Mutating an antibody Fv against Gloeobacter acyl carrier protein

The starting design was an antibody Fv modelled against acyl carrier protein from Gloeobacter, with its heavy and light chains meeting neighbouring patches of the target.

Target sequence: MAFIDNFDTDSRPAAPSPSAGPTLARLAQWLSEILDQPLVEADLHLPLIYVGIDSLMALEFKTRILKELGVDVPINLLFNLTSCVQLATLVQDALADHAVLEIQ

Starting Fv: VH: QVQLVQSGAEVKKPGASVKVSCKVSGYTITRYDIHWVRQAPGKGLEWMGGFFPPIDMPIYAQKFQGRVTMTEDTSTDTAYMELSSLRSEDTAVYYCATSYSGSPYPDIFDPWGRGTLVTVSS VL: QSALTQPPSASGSPGQSVTISCTGTSSDVLRYSPVSWYQQHPGKAPKLMIYEDSKRPSGVPDRFSGSKSGNTASLTVSGLQAEDEADYYCSSLDVFKSAIVFGTGTKVTVL

Predicted complex (target, then binder):
């Protein structure tokens, strides 16, 4: 993985979103199981298409999120430029507001 | 240092197609996601889509779905954007821009090509 | 309608500061995605000034700073110089549309 700018005087990472913490851990675990490989922190910030998810895995992930959390994530969001961190924030918001995520 | 060299200006009639090229110089094109952004005269920037080597596929903005094709030729390190069924509203400068393939957040574009003016007039 | 809205213009005298806002509209785009900022001089390609809300690429002076809170991001240009007169665009990923979006643009004038 290459950075656009590796050496910056303000290089300290921003704190993770508090609303994504526990949800992120659960999503990362399920994603790791579906991919059958461990994930490191840097992987959670990559678009899901870079982490190795294909369309069948995305469907599997959607099914798991629905079963375990009751959140119906549209498949387009899972095979996409969205990262696991971004997904966790979306899912946590859906849990808090009981809103259904919709694309289109 | 990576550089993006774009093809020259084009004049097209309504209903035609245009194919703009963007050659990656200094590094192999598969190191990058190549994005296409256009800017109509006096207007803002508009993302059209990008090509993503890890999935060997483009992702297009919905507005252009069905009219745009984005491809790459790895033997020449050149990306292409083809826009069909041209209208006068497609008159714009068309930029290619790079982000490192596999980097976080896909909207970090550095560098950009110099742009290719496409004029659509009868 | 753009997913990211900026004021159309801003101005300041040399040595002063200008702050440009970028606000997500209907989809709270900036709640889910970090912001980047681009500077564009007339007839030139955009140049990356800020990424991941507040980080500067190598070669961008520290008088350019970025921040984000909730669904609003800000670019501050302190110590204004004549060469800072340009158009400025924010950008982000709209996760709901699987699309990169640019703000409406702000023309900065140095008086």
């Amino acid at each position: 993985m290459a950075f656009i700018d590796n050496f910056d005087t303000d290089s300290r990472p921003a704190a993770p979103s508090p609303s994504a913490g526990p949800t992120l851990a659960r999503l990362a675990q399920w994603l790791s199981e579906i991919l059958d490989q461990p994930l490191v922190e840097a992987d959670l910030h990559l678009p899901l298409i870079y982490v190795g998810i294909d369309s069948l895995m995305a469907l599997e992930f959607k099914t798991r999120i629905l079963k375990e959390l009751g959140v119906d994530v549209p498949i387009n969001l899972l095979f996409n430029l969205t990262s696991c961190v971004q997904l966790a924030t979306l899912v946590q918001d859906a849990l808090a507001d009981h809103a259904v995520l919709e694309i289109q | 240092q990576v550089q993006l060299v774009q093809s020259g200006a084009e004049v097209k009639k309504p209903g035609a197609s245009v194919k703009v090229s963007c050659k990656v110089s200094g590094y192999t094109i598969t190191r990058y996601d190549i994005h296409w952004v256009r800017q109509a005269p006096g207007k803002g920037l508009e993302w059209m889509g990008g090509f993503f080597p890890p999935i060997d596929m483009p992702i297009y903005a919905q507005k252009f779905q069905g009219r745009v094709t984005m491809t790459e030729d790895t033997s020449t390190d050149t990306a292409y954007m083809e826009l069909s069924s041209l209208r006068s509203e497609d008159t714009a400068v068309y930029y290619c821009a790079t982000s490192y393939s596999g980097s976080p957040y896909p909207d970090i574009f550095d560098p950009w090509g110099r742009g290719t003016l496409v004029t659509v007039s009868s | 309608q753009s997913a990211l809205t900026q004021p159309p213009s801003a101005s300041g005298s040399p040595g002063q500061s200008v702050t440009i806002s970028c606000t997500g509209t209907s989809s709270d785009v900036l709640r889910y995605s970090p912001v980047s900022w681009y500077q564009q001089h007339p007839g030139k390609a955009p140049k990356l000034m800020i990424y991941e809300d507040s980080k500067r690429p190598s070669g961008v002076p520290d008088r350019f700073s970025g921040s984000k809170s909730g669904n609003t991001a800000s670019l501050t240009v302190s110590g204004l110089q004549a060469e800072d007169e340009a158009d400025y665009y924010c950008s982000s990923l709209d996760v709901f549309k699987s699309a990169i979006v640019f703000g409406t643009g702000t023309k900065v004038t140095v008086l």

All structures and outcomes here were computed, and none was checked by experiment. Antibody residues carry H: or L: and are numbered sequentially along each chain, while target residues have no prefix.

The heavy-chain loops lay over H45, I49, Y50 and L81. CDR-L1 ran along the helix bearing Q86, T89, L90 and D93, and CDR-L3 reached N80, L81 and L90. Each mutant was made from the best design so far, the current lead, and compared with it.

We began with L:R56H in CDR-L2, which left computed binding about level. The arginine had formed a salt bridge with D10, whereas the histidine found no lasting partner and the pose shifted. That bridge, near the target's N-terminus, apparently contributed little, and the starting design remained the lead.

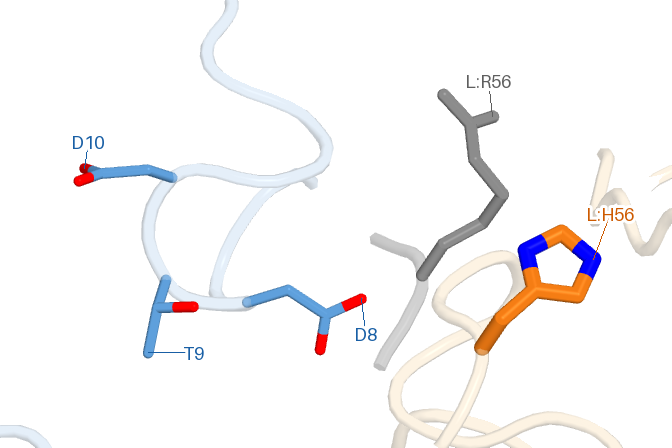
L:R56H near target D8, T9 and D10, with the old side chain gray, the new one orange and target residues blue. The close-ups each come from a single predicted structure, whose polar contacts are dashed; a bond that most other predictions lack is treated as absent in the text.

L:F96W in CDR-L3 was expected neither to help nor to hurt, and was set aside. The larger ring kept the contact with L90 and added L77. Elsewhere, H:Y100 lost F3 and L:S98 lost its hydrogen bond to N80, perhaps offsetting the extra hydrophobic contact.

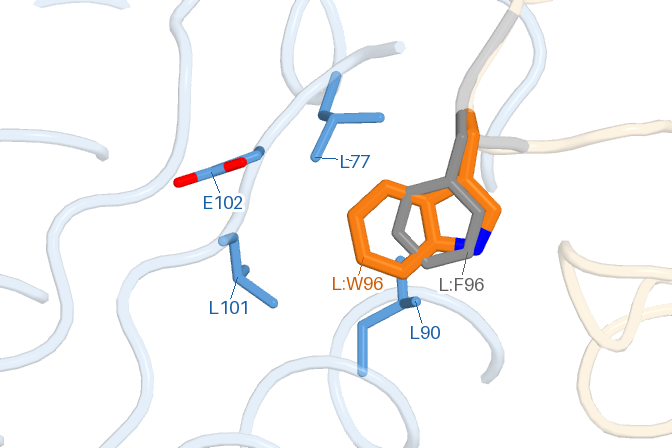
L:F96W with target L77 and L90.

With L:S98N, also in CDR-L3, computed binding went up. Serine had touched N80 and hydrogen-bonded to it. In a shifted pose, asparagine rested against both N80 and L81 and hydrogen-bonded to the L81 backbone, although H:Y100 left F3. The longer amide side chain probably suited the exposed backbone of this target loop. This mutant became the current lead.

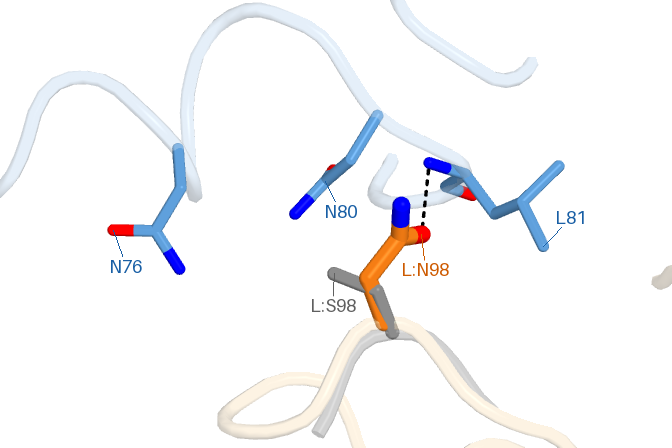
L:S98N with target N76, N80 and L81.

L:R31T in CDR-L1 was expected to hurt, so it was dropped. Arginine had made a salt bridge with D93, while the short, neutral threonine only grazed T89. Unlike the bridge to D10, this charge pair seemed to matter.

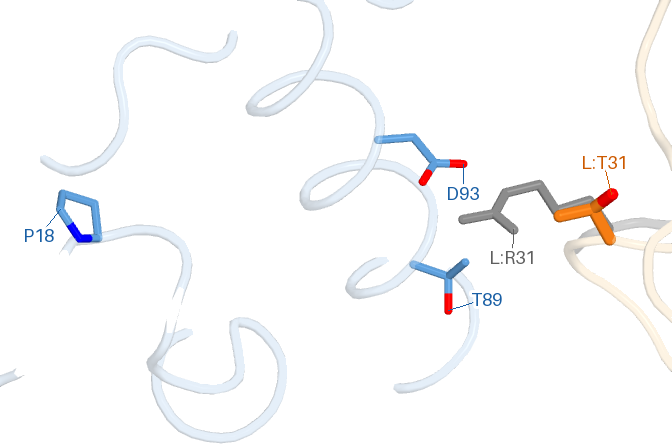
L:R31T with target T89 and D93.

Computed binding fell sharply with L:V95Y in CDR-L3. Valine had sat against T82 and L90, but with tyrosine the complex could not be placed reliably. The ring may have been too bulky for that space, though there were no dependable contacts to confirm it. The lead kept its valine.

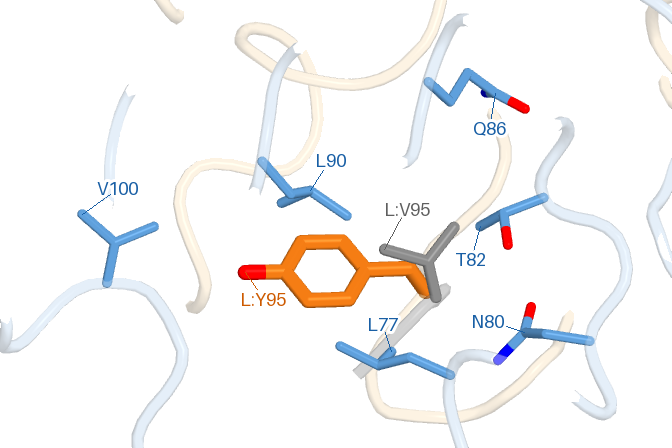
L:V95Y with target L77, T82, Q86 and L90.

H:I59F in CDR-H2 made little difference to computed binding and was not retained. Isoleucine had touched L81, and phenylalanine spread across I49 and N80 as well. As the pose moved, H:P106 traded L81 for P47 and L:V95 picked up L77. The broader footprint brought no predicted advantage.

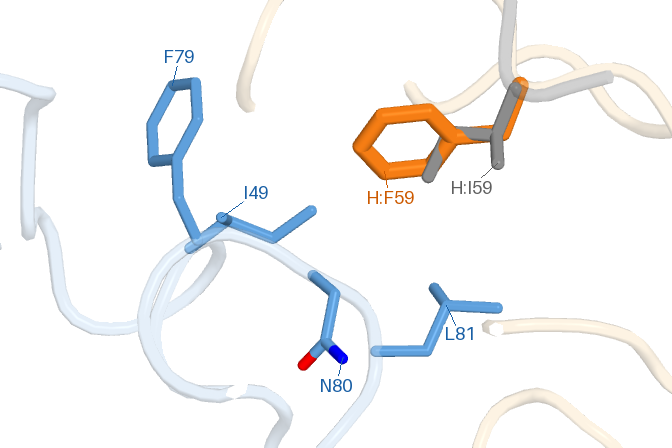
H:I59F with target I49, N80 and L81.

For H:P106A in CDR-H3, computed binding held steady. Alanine leaned on L81 just as proline had, suggesting that a small nonpolar side chain was enough here. The lead stayed as it was.

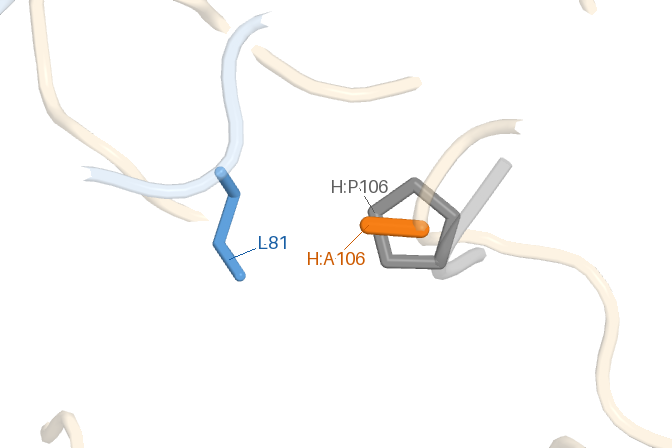
H:P106A with target L81.

H:F52L in CDR-H2 was expected to help. Phenylalanine had contacted Y50 and L81, and leucine kept only Y50. The pose adjusted, and although H:P106 also left L81, H:D33 settled against Y50, H:P104 against L46 and H:Y105 against H45. The smaller side chain may have let the heavy chain seat more closely on this patch. The mutation joined L:S98N in the current lead.

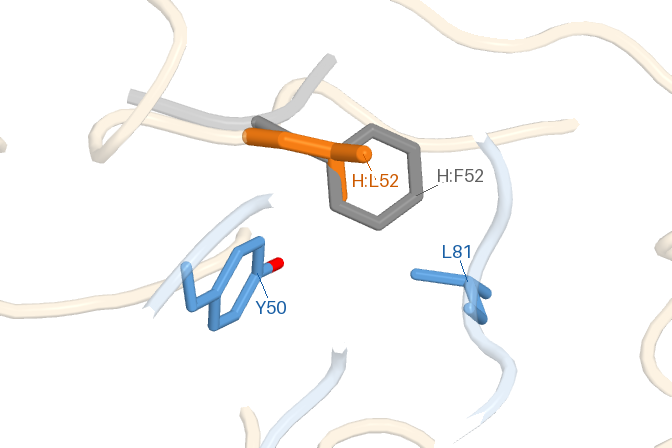
H:F52L with target Y50 and L81.

L:S33R in CDR-L1 sent computed binding far down and was discarded. Serine had hydrogen-bonded to Q86, whereas arginine merely lay against it. The pose shifted, restoring the contact of H:P106 with L81, but H:Y105 lost its hold on H45 and H:D33 its close fit against Y50. A long, charged side chain here seemed to disturb even the heavy-chain side of the interface.

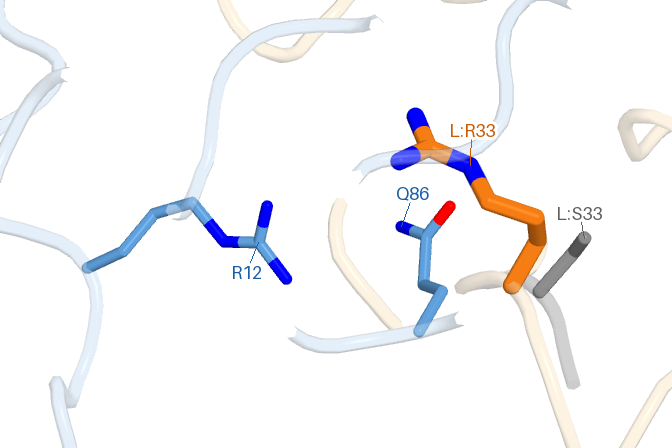
L:S33R with target R12 and Q86, the old binder laid onto the new pose.

Next door, L:Y32H was expected to hurt badly. Tyrosine had lain across T89, L90 and D93, hydrogen-bonding to D93 and making a backbone hydrogen bond with Q86. The histidine mutant gave no trustworthy pose and was rejected. Its smaller, more polar ring presumably could not cover the same stretch of helix.

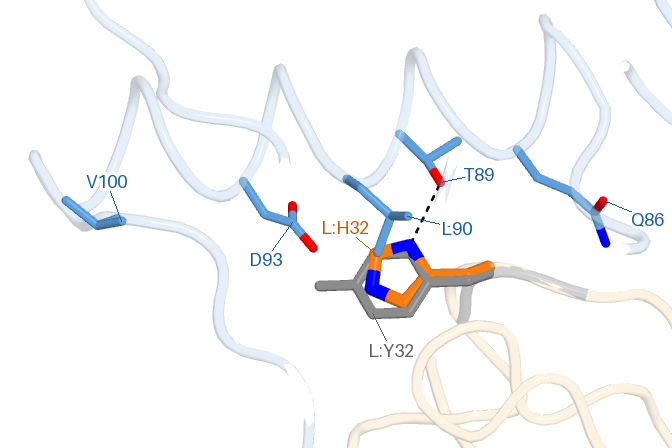
L:Y32H with target Q86, T89, L90 and D93.

With L:V95I, computed binding rose markedly. In this lead, valine had touched L77 and L90 and made a backbone hydrogen bond with N80. Isoleucine kept L77 and that bond, and exchanged L90 for T82 and Q86. Its neighbour L:F96 gained L77 and its own backbone hydrogen bond with N80. One extra carbon apparently filled a space for which tyrosine had been too large, and the mutation was carried into the current lead.

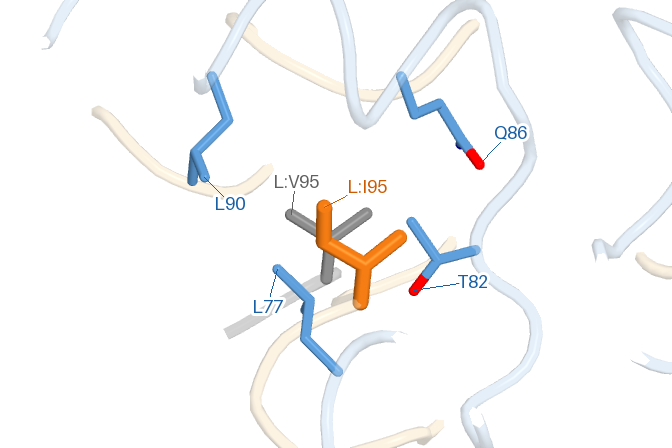
L:V95I with target L77, T82, Q86 and L90.

H:I55T in CDR-H2 lowered computed binding steeply and was not kept. Threonine still touched I49, as isoleucine had, but across the interface L:I95 lost T82 and Q86, and L:F96 lost L77. A smaller, polar group was probably a poorer partner for the hydrophobic I49, although the local contact did not explain the size of the drop.

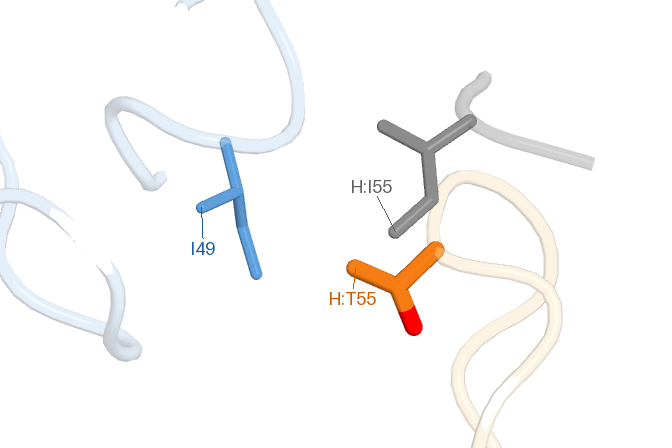
H:I55T with target I49.

L:R31T, now made in the updated lead, was expected to hurt a great deal. The salt bridge gave way to glancing contacts with T89 and D93. L:I95 also lost Q86, and L:F96 its backbone bond with N80, so the arginine may have helped hold the light chain in place. It stayed in the lead.

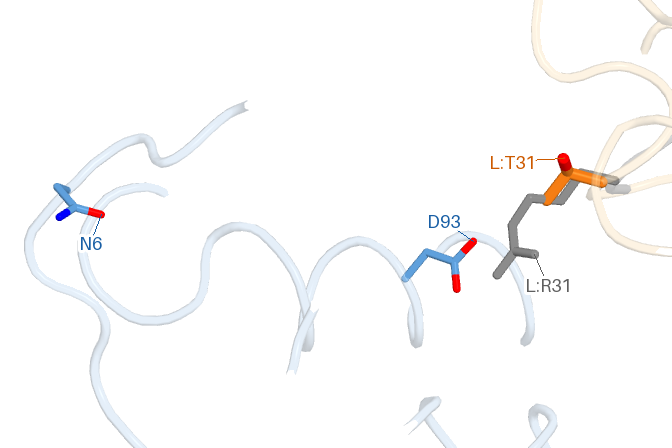
L:R31T with target N6 and D93.

Computed binding dropped heavily for L:Y32S, which was also dropped from consideration. Serine retained only L90 from the tyrosine's contacts, losing the hydrogen bonds with Q86 and D93, while L:F96 lost its backbone bond with N80. Together with the histidine mutant, this suggested that the site needed both the large ring and a hydroxyl at its far end.

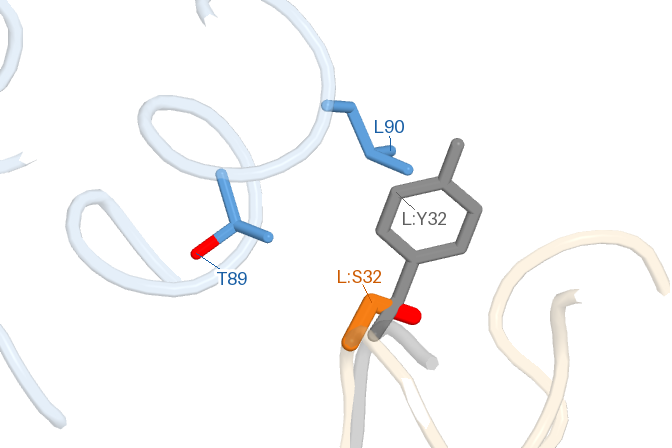
L:Y32S with target T89 and L90, the old binder laid onto the new pose.

H:P104S in CDR-H3 was expected to hurt considerably. Proline had nestled against H45 and L46, and serine reached only L46. Again L:I95 lost Q86 and L:F96 its bond with N80. Proline, which the lead retained, likely supplied both nonpolar surface and a stiffer loop.

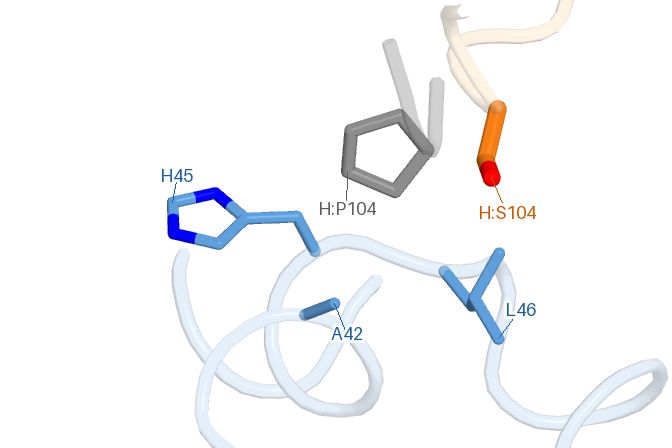
H:P104S with target A42, H45 and L46.

Under L:R31D, computed binding went a long way down, leaving the lead unchanged. Aspartate replaced the bridge to D93 with a faint touch on T89. L:I95 came away from T82 and Q86, and L:F96 lost its bond with N80. Like charges may have repelled, but neutral threonine had also fared badly, so the missing salt bridge was the simpler explanation.

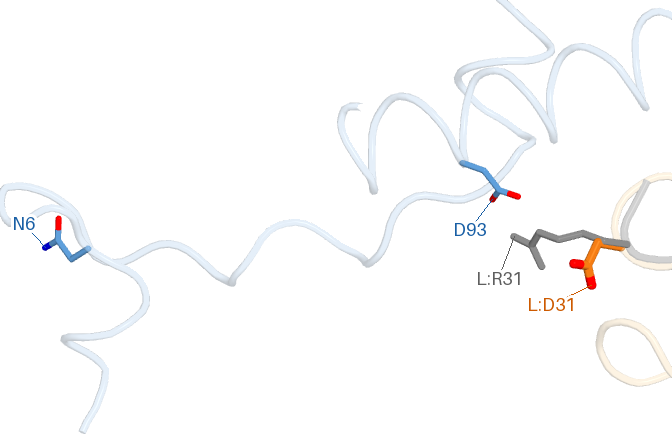
L:R31D with target N6 and D93.

H:Y105L in CDR-H3 brought computed binding down and was not adopted. Tyrosine had both rested against H45 and hydrogen-bonded to it. Leucine, with neither ring nor hydroxyl, scarcely reached the histidine, which probably accounted for the loss.

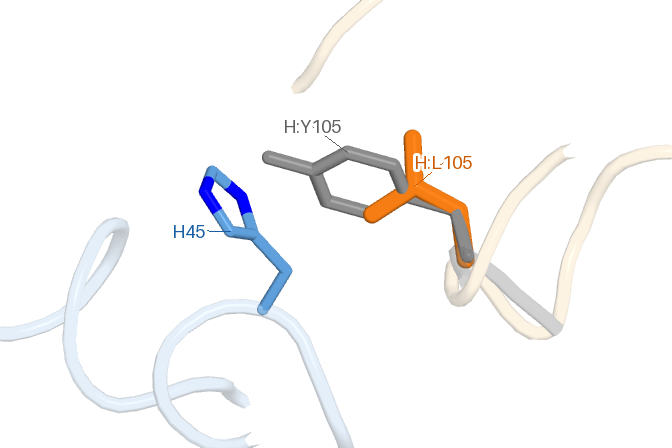
H:Y105L with target H45, the old binder laid onto the new pose.

The best design overall was therefore H:F52L + L:V95I + L:S98N. Its computed binding was far above that of the start, and its interface was predicted with confidence.

Final Fv: VH: QVQLVQSGAEVKKPGASVKVSCKVSGYTITRYDIHWVRQAPGKGLEWMGGFLPPIDMPIYAQKFQGRVTMTEDTSTDTAYMELSSLRSEDTAVYYCATSYSGSPYPDIFDPWGRGTLVTVSS VL: QSALTQPPSASGSPGQSVTISCTGTSSDVLRYSPVSWYQQHPGKAPKLMIYEDSKRPSGVPDRFSGSKSGNTASLTVSGLQAEDEADYYCSSLDIFKNAIVFGTGTKVTVL

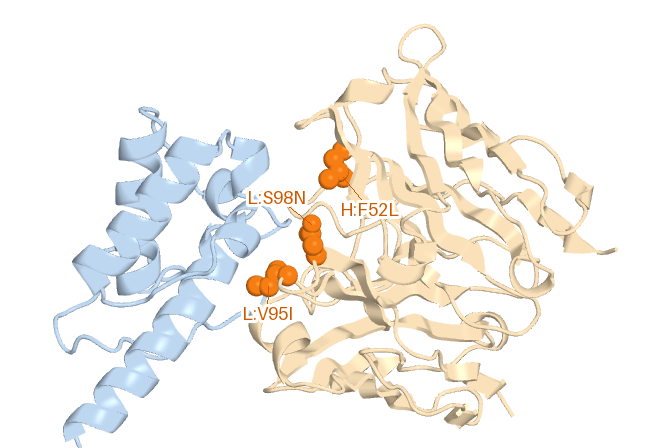
The whole final complex, with the target pale blue, the binder pale orange and the side chains that differ from the start as orange spheres.

So what did this target want? Along the helix from Q86 to D93, the predictions favored a long positive side chain at L:31 to pair with D93, tyrosine at L:32 to cover T89 and L90, and a small hydrogen-bonding residue at L:33 for Q86. Around L77 and the N80 to T82 loop, they favored isoleucine at L:95 and asparagine at L:98, with the CDR-L3 backbone bonded to N80. On the patch from H45 to Y50, they favored leucine over phenylalanine at H:52, hydrophobic isoleucine at H:55, proline at H:104 and tyrosine at H:105.

The predictions argued against bulky replacements at L:33 or L:95, smaller polar residues at L:32, H:55 or H:104, and giving up the bonds to D93 or H45. Larger aromatics at L:96 and H:59 brought no computed gain, and the salt bridge to D10 appeared dispensable.